Fitting an antibody to the charged strands of an acyl-CoA thioesterase

How does a binder hold on to a surface where charged and nonpolar groups lie side by side? The site on this target, an acyl-CoA thioesterase from Actinomycetes, is built mostly of strands bearing glutamates and arginines, with an isoleucine and glycines among them. Covering such a surface displaces water, and any polar group that loses water may need a new partner.

Target sequence: MEWIDTDAAGIYHNTTVVRFAEAAEAELMRRYDIPGYFPVAPRVRYEVEFEASIRFGEEVETRVELIRLGRSSMTFGFEVWRSTEDGKPDRRAARGSYVTVHVPDKETGGSAPWPAAWRAALDAAGAAGRAEPDGASAH

The starting binder, an antibody Fv: VH: QVQLVQSGAEVKKPGSSVKVSCKASGYTSDYYYINWVRQAPGQGLEWMGRVLLYNGSTDYAEKFKKRVTITADKSTSTAYMELSSLRSEDTAVYYCARQLKFRGYLDYWGQGTLVTVSS VL: EIVLTQSPDFQSVTPKEKVTITCSANSAIFQVYWYQQKPDQSPKLWVHGAGKLASGVPSRFSGSGSGTDFTLTINSLEAEDAATYYCHHDSETSSTFGGGTKVEIK

Binder residues are marked HC (heavy chain) or LC (light chain), and numbering runs sequentially along each chain. Unmarked residues are the target's. Each step edits the template, the best design so far. All structures and binding changes here are computed predictions, and no measurement has confirmed them.

Step 1. In CDR-H3, HC Phe102 lies against Glu65, Ile67, Gly77, Phe78, Glu79 and Gly96. HC Arg103 forms a salt bridge with Glu47 and hydrogen bonds to Ser97 and, through backbone, Arg95. True or false: would HC Phe102→Trp/Arg103→Gln outperform the template?

Prediction: false, the two tie, and the template stays. The tryptophan covers the same patch, the glutamine keeps only the bond to Arg95, and HC Lys101 gains a salt bridge with Glu79. Gains and losses may cancel.

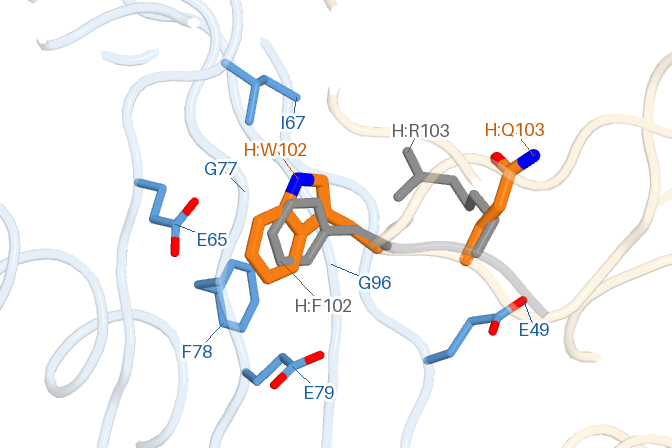
HC Phe102→Trp/Arg103→Gln near Glu65, Ile67 and Gly96, with old side chains gray, new ones orange and target residues blue. Only one of the repeated predictions is pictured each time, with dashes for its possible hydrogen bonds; the text follows the consensus of the predictions, so the two can differ.

Step 2. LC Ser91, in CDR-L3, only grazes Arg92. Could LC Ser91→Arg cost the binder some of its grip?

Prediction: no, the grip tightens, and this variant becomes the template. The new arginine sits near the target's own Arg91, where like charges should repel, so the contacts do not explain the gain.

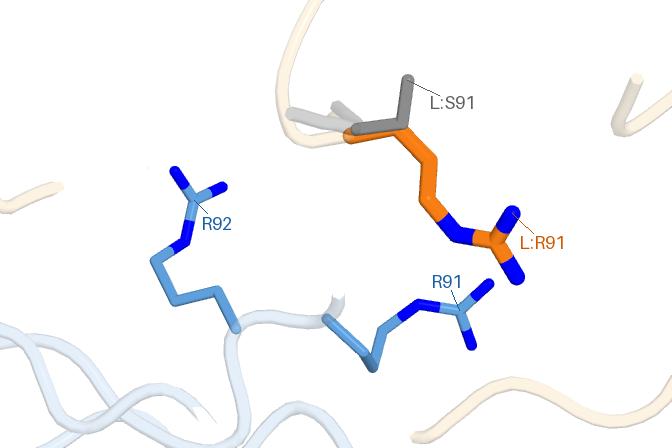
LC Ser91→Arg beside the target's Arg91 and Arg92.

Step 3. HC Arg103 still engages Glu47, Arg95 and Ser97. Does HC Arg103→Phe weaken the interaction?

Prediction: yes, severely, and the edit is dropped. No reliable bound arrangement emerges. A phenyl ring offers neither charge nor hydrogen bonds, and in this template it apparently finds no fit that compensates.

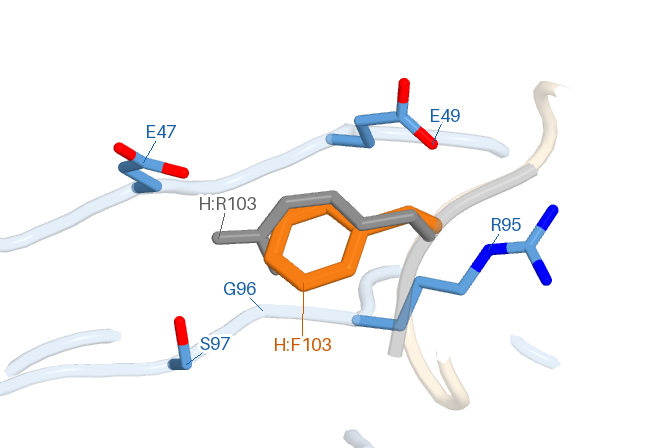
HC Arg103→Phe laid onto the earlier pose, near Glu47, Arg95 and Ser97.

Step 4. Tyrosine puts a ring with a hydroxyl in place of that same salt-bridging arginine. Does HC Arg103→Tyr weaken or strengthen binding?

Prediction: it weakens binding greatly, so the template stands. The binder shifts, leaving the tyrosine only brushing Arg63, Glu65, Leu66 and Leu122. A hydroxyl seems insufficient to hold a ring at the old site here.

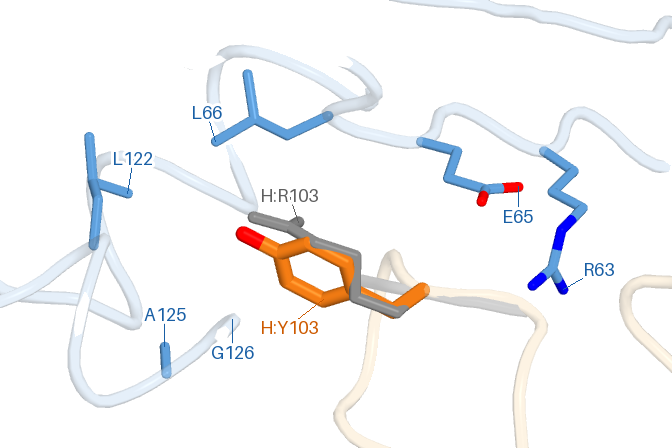
HC Arg103→Tyr near Arg63, Glu65 and Leu66, with the old binder laid onto the new pose.

Step 5. HC Tyr31, in CDR-H1, hydrogen-bonds to Glu65 and rests against it, Ile67 and Gly129. HC Leu106, in CDR-H3, has no lasting target contact. What is the verdict on HC Tyr31→Phe/Leu106→Phe?

Prediction: favorable, with stronger binding, and both edits enter the template. HC Phe31 leans on Ile67 without the hydrogen bond, while HC Phe106 makes no stable contact. A nonpolar ring may suit the isoleucine, or HC Phe106 may brace its loop; the two effects cannot be separated.

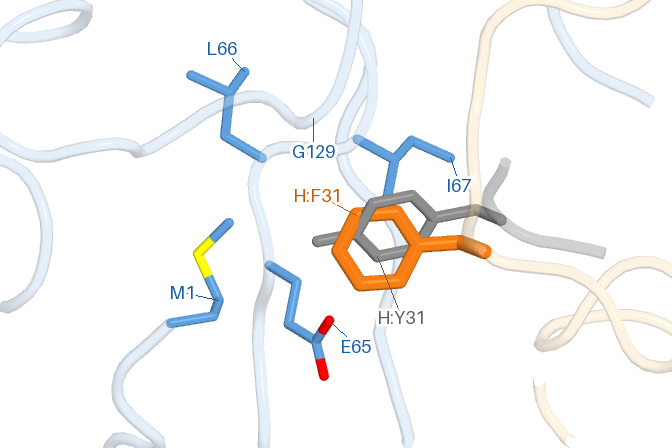
HC Tyr31→Phe near Glu65, Ile67 and Gly129.

Step 6. In the updated template, HC Arg103 keeps its links to Glu47, Arg95 and Ser97. Is binding enhanced by HC Arg103→Phe now?

Prediction: no, it is sharply diminished, and the edit is discarded. Again the complex has no dependable pose, which suggests that the two added phenylalanines do not help this ring settle.

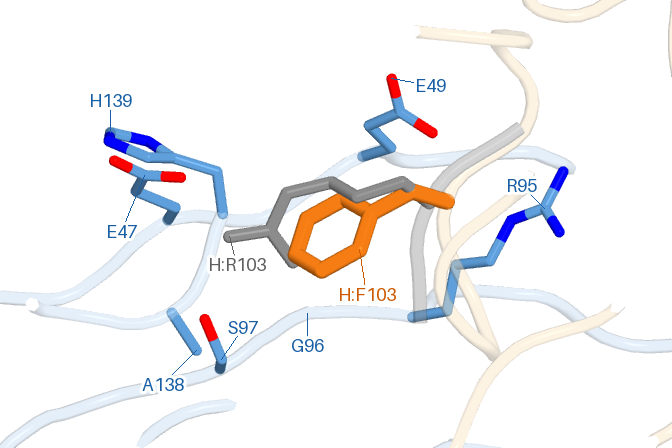
HC Arg103→Phe laid onto the earlier pose, near Glu47, Glu49 and Ser97.

Step 7. HC Leu53, in CDR-H2, makes no regular target contact, HC Arg103 pairs with Glu47, and LC Phe30, in CDR-L1, lies against Phe50, Glu51 and Ala52. True or false: would HC Leu53→Pro/HC Arg103→Phe/LC Phe30→Gly outperform the template?

Prediction: true, and all three edits are carried forward. HC Phe103 now nestles against Glu47, Glu49, Gly96 and Ser97. LC Gly30 just skims Phe50, and HC Pro53 has no steady contact. LC Lys52 takes over the salt bridge to Glu47, LC Gln31 meets Glu49, and HC Phe102 gains a backbone-to-backbone hydrogen bond with Gly96, although HC Lys101 loses its bridge to Glu65.

Since the same ring fares badly alone in step 6, it appears to need one or both companion edits. Perhaps removing the bulky LC Phe30 lets the binder reseat, with the lysine supplying the charge that Glu47 would otherwise lose.

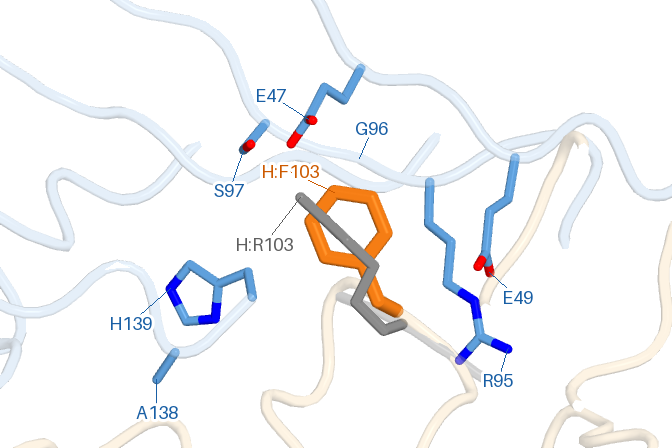
HC Arg103→Phe with Glu47, Glu49, Gly96 and Ser97.

Step 8. HC Phe31 now touches both Glu65 and Ile67. Could HC Phe31→His cost the binder some grip?

Prediction: no, the grip stays about as before, and the template is unchanged. The pose shifts, the histidine hydrogen-bonds to Glu65 but leaves Ile67, and HC Lys101 regains its bridge to Glu65. Polar gains seem to offset the lost nonpolar contact.

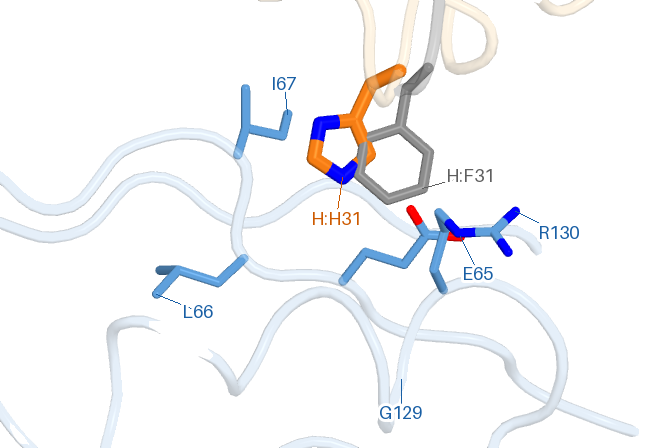
HC Phe31→His near Glu65 and Ile67.

Step 9. HC Phe102 covers the patch around Ile67 and Gly77 and bonds to the Gly96 backbone. Does HC Phe102→Tyr weaken the interaction?

Prediction: yes, and the phenylalanine stays. The tyrosine keeps most of the packing and hydrogen-bonds to Glu65, but the backbone bond disappears. Elsewhere, HC Lys101 bridges to Glu65 and HC Asp30 reaches Arg130, while LC Glu92 stops packing against Arg91. The hydroxyl may pull the ring from its best seat, so an added hydrogen bond need not pay.

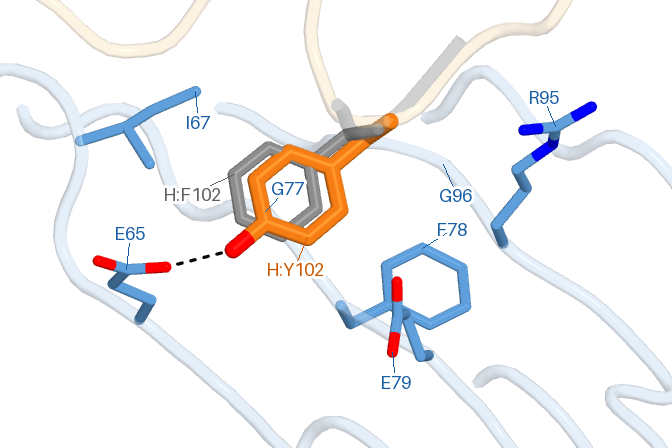
HC Phe102→Tyr among Glu65, Ile67, Gly77 and Gly96.

Step 10. HC Tyr32, in CDR-H1, has no persistent target contact, and HC Lys101 makes a backbone hydrogen bond to Arg95. Does HC Tyr32→Phe/Lys101→Tyr weaken or strengthen binding?

Prediction: it weakens binding considerably, and neither edit is kept. HC Tyr101 touches and hydrogen-bonds to Glu79 instead of Arg95, and HC Phe32 gains no contact. Removing a positive charge near glutamates could hurt, but so could losing a hydroxyl that supports the binder's loops.

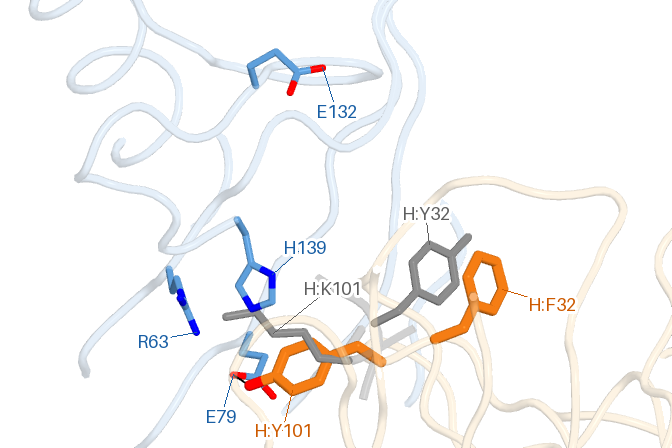
HC Tyr32→Phe/Lys101→Tyr with Arg63 and Glu79.

Step 11. HC Leu100, in CDR-H3, touches Ile67, HC Phe103 lies on Glu47, Glu49, Gly96 and Ser97, and LC Arg91 is near the target's Arg91. What is the verdict on HC Leu100→Tyr/HC Phe103→Lys/LC Arg91→Glu?

Prediction: very unfavorable, with far weaker binding, so the template holds. Both new charges look complementary on paper, yet no trustworthy pose results. Lost ring packing or crowding at Ile67 might be responsible, though no single edit can be blamed.

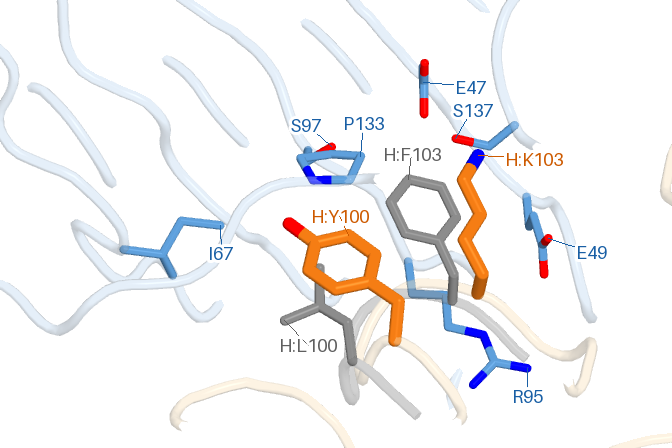
HC Leu100→Tyr/Phe103→Lys with Glu47, Glu49 and Ile67.

Step 12. HC Thr28, in CDR-H1, brushes Ala131, and HC Tyr108, at the end of CDR-H3, has no consistent target contact. Is binding enhanced by HC Thr28→Gln/Tyr108→Trp?

Prediction: no, it is essentially unaltered, and the edits are set aside. The glutamine lies along Gly129 and Arg130 and hydrogen-bonds to the Gly129 backbone, while the tryptophan stays uninvolved. Contacts with this probably mobile loop may be worth little.

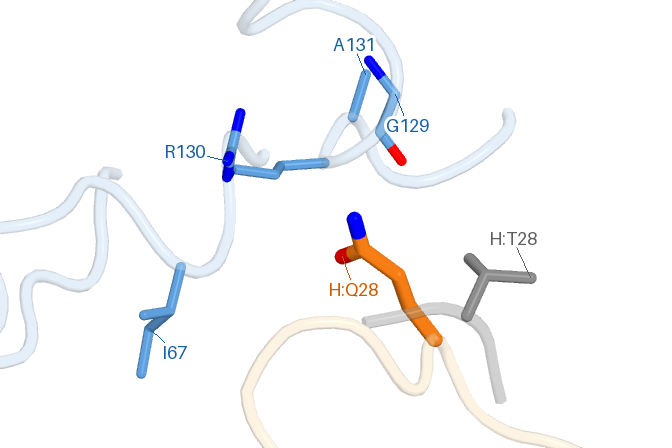
HC Thr28→Gln beside Gly129, Arg130 and Ala131.

Step 13. HC Tyr108 has no steady partner on the target, and glycine would remove its side chain altogether. True or false: would HC Tyr108→Gly outperform the template?

Prediction: false, they tie, and the tyrosine remains. The glycine makes no lasting contact either, so this side chain seems to matter little at the interface.

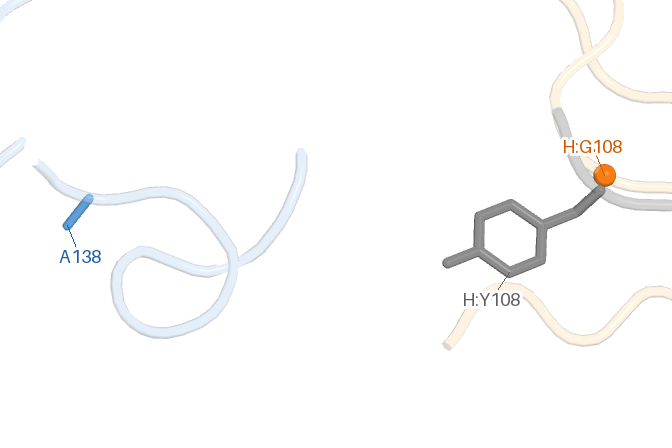
HC Tyr108→Gly with the target's Ala138.

Step 14. HC Tyr32 makes no steady contact. LC Glu92, in CDR-L3, lies against Trp81, Arg91 and Arg92, with a salt bridge to Arg91 and a hydrogen bond to the Arg92 backbone. Could HC Tyr32→Ser/LC Glu92→Asp cost the binder some grip?

Prediction: yes, the grip loosens, and the pair is rejected. The aspartate keeps only the salt bridge, though LC Asp90 adds a backbone hydrogen bond to Arg95. One carbon shorter, aspartate probably cannot reach the other partners. The serine, still without contact, may share responsibility.

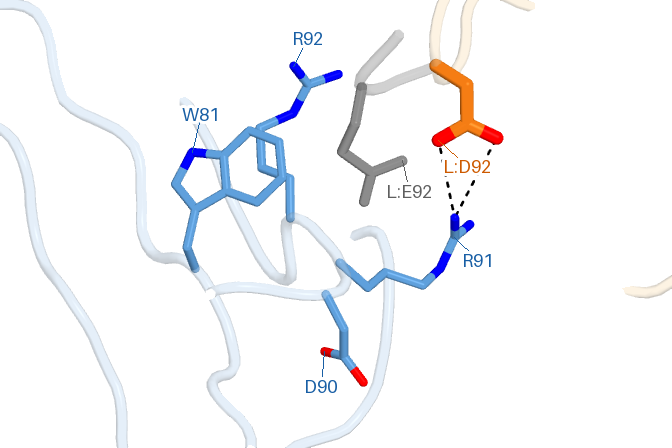
LC Glu92→Asp near Trp81, Arg91 and Arg92.

Step 15. HC Phe102 and HC Phe103 together cover the strands from Ile67 to Glu47, while HC Tyr108 stands apart. Does HC Phe102→Leu/Phe103→Leu/Tyr108→Arg weaken the interaction?

Prediction: yes, drastically, and the template is retained. The binder finds no convincing pose. Because HC 108 tolerates other replacements, the leucines are the likelier cause: branched side chains may cover a glycine-lined surface less well than flat rings.

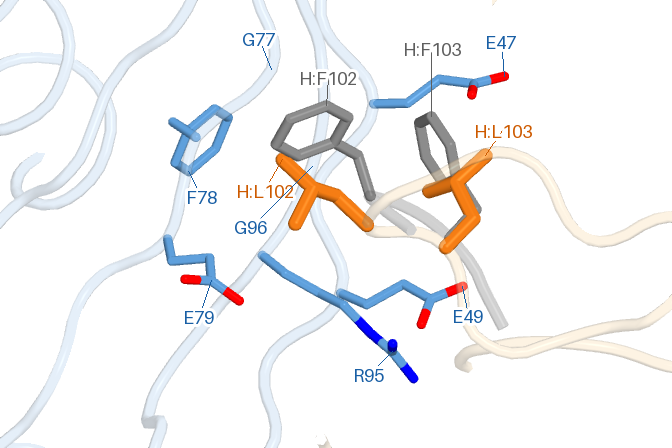
HC Phe102→Leu/Phe103→Leu with Glu47, Gly77 and Gly96.

Step 16. HC Tyr32 lacks a stable contact, and HC Tyr105, in CDR-H3, lightly touches Glu49. Does HC Tyr32→Arg/Tyr105→Phe weaken or strengthen binding?

Prediction: it weakens binding greatly, and the edits are not adopted. The binder takes a different pose, with HC Arg32 bridging to Glu65 and touching Pro133, and HC Phe105 against Gly129. The new salt bridge apparently cannot repay the loss of the previous arrangement.

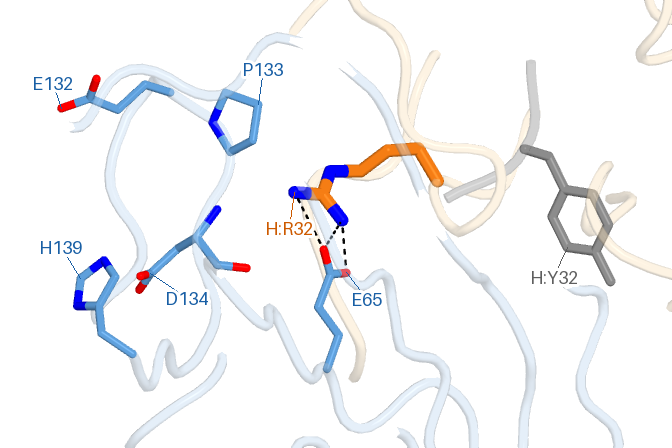
HC Tyr32→Arg with Glu65 and Pro133.

The best design overall is the template from step 7, predicted to bind far better than the start, with a confidently modelled interface. It carries HC Tyr31→Phe/Leu53→Pro/Arg103→Phe/Leu106→Phe and LC Phe30→Gly/Ser91→Arg.

Final sequence: VH: QVQLVQSGAEVKKPGSSVKVSCKASGYTSDFYYINWVRQAPGQGLEWMGRVLPYNGSTDYAEKFKKRVTITADKSTSTAYMELSSLRSEDTAVYYCARQLKFFGYFDYWGQGTLVTVSS VL: EIVLTQSPDFQSVTPKEKVTITCSANSAIGQVYWYQQKPDQSPKLWVHGAGKLASGVPSRFSGSGSGTDFTLTINSLEAEDAATYYCHHDRETSSTFGGGTKVEIK

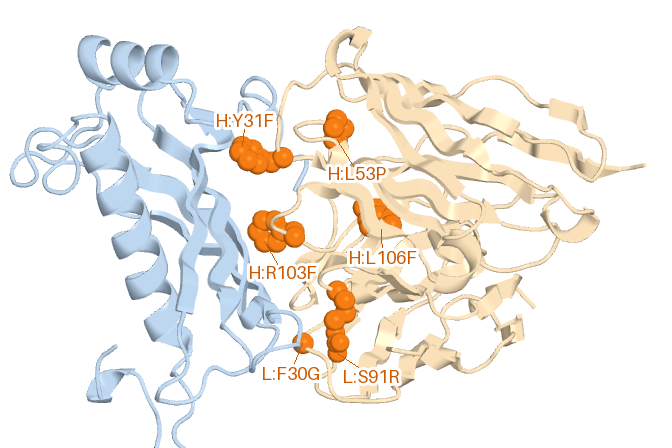
The final complex, with the target pale blue, the binder pale orange and side chains that differ from the start as orange spheres.

What, then, does this target want? The predictions favor flat rings at the center: HC Phe102 over Ile67, Gly77 and Gly96, with HC Phe103 beside it. The second ring is favored only alongside HC Pro53 and LC Gly30; without that pair, arginine does much better. HC Leu100 and HC Phe31 add cover for Ile67, although histidine serves about equally at HC 31.

Around the rings, the favored design gives charged groups partners: LC Lys52 for Glu47, LC Tyr33 for Glu49, LC Asp90 for Arg95, and the long acid LC Glu92 for Arg91. HC Lys101 and HC Gly104 add backbone hydrogen bonds, and LC Arg91 helps for reasons unexplained.

The predictions disfavor tyrosine at HC 102 and, with less certainty because the edits come in groups, leucines in place of the central rings, tyrosine at HC 101, a shorter acid at LC 92 and any tested replacement of HC Tyr32. Changes at HC 28 and HC 108 offer little, and a new hydrogen bond or salt bridge is no guarantee of a predicted gain when it disturbs the central fit.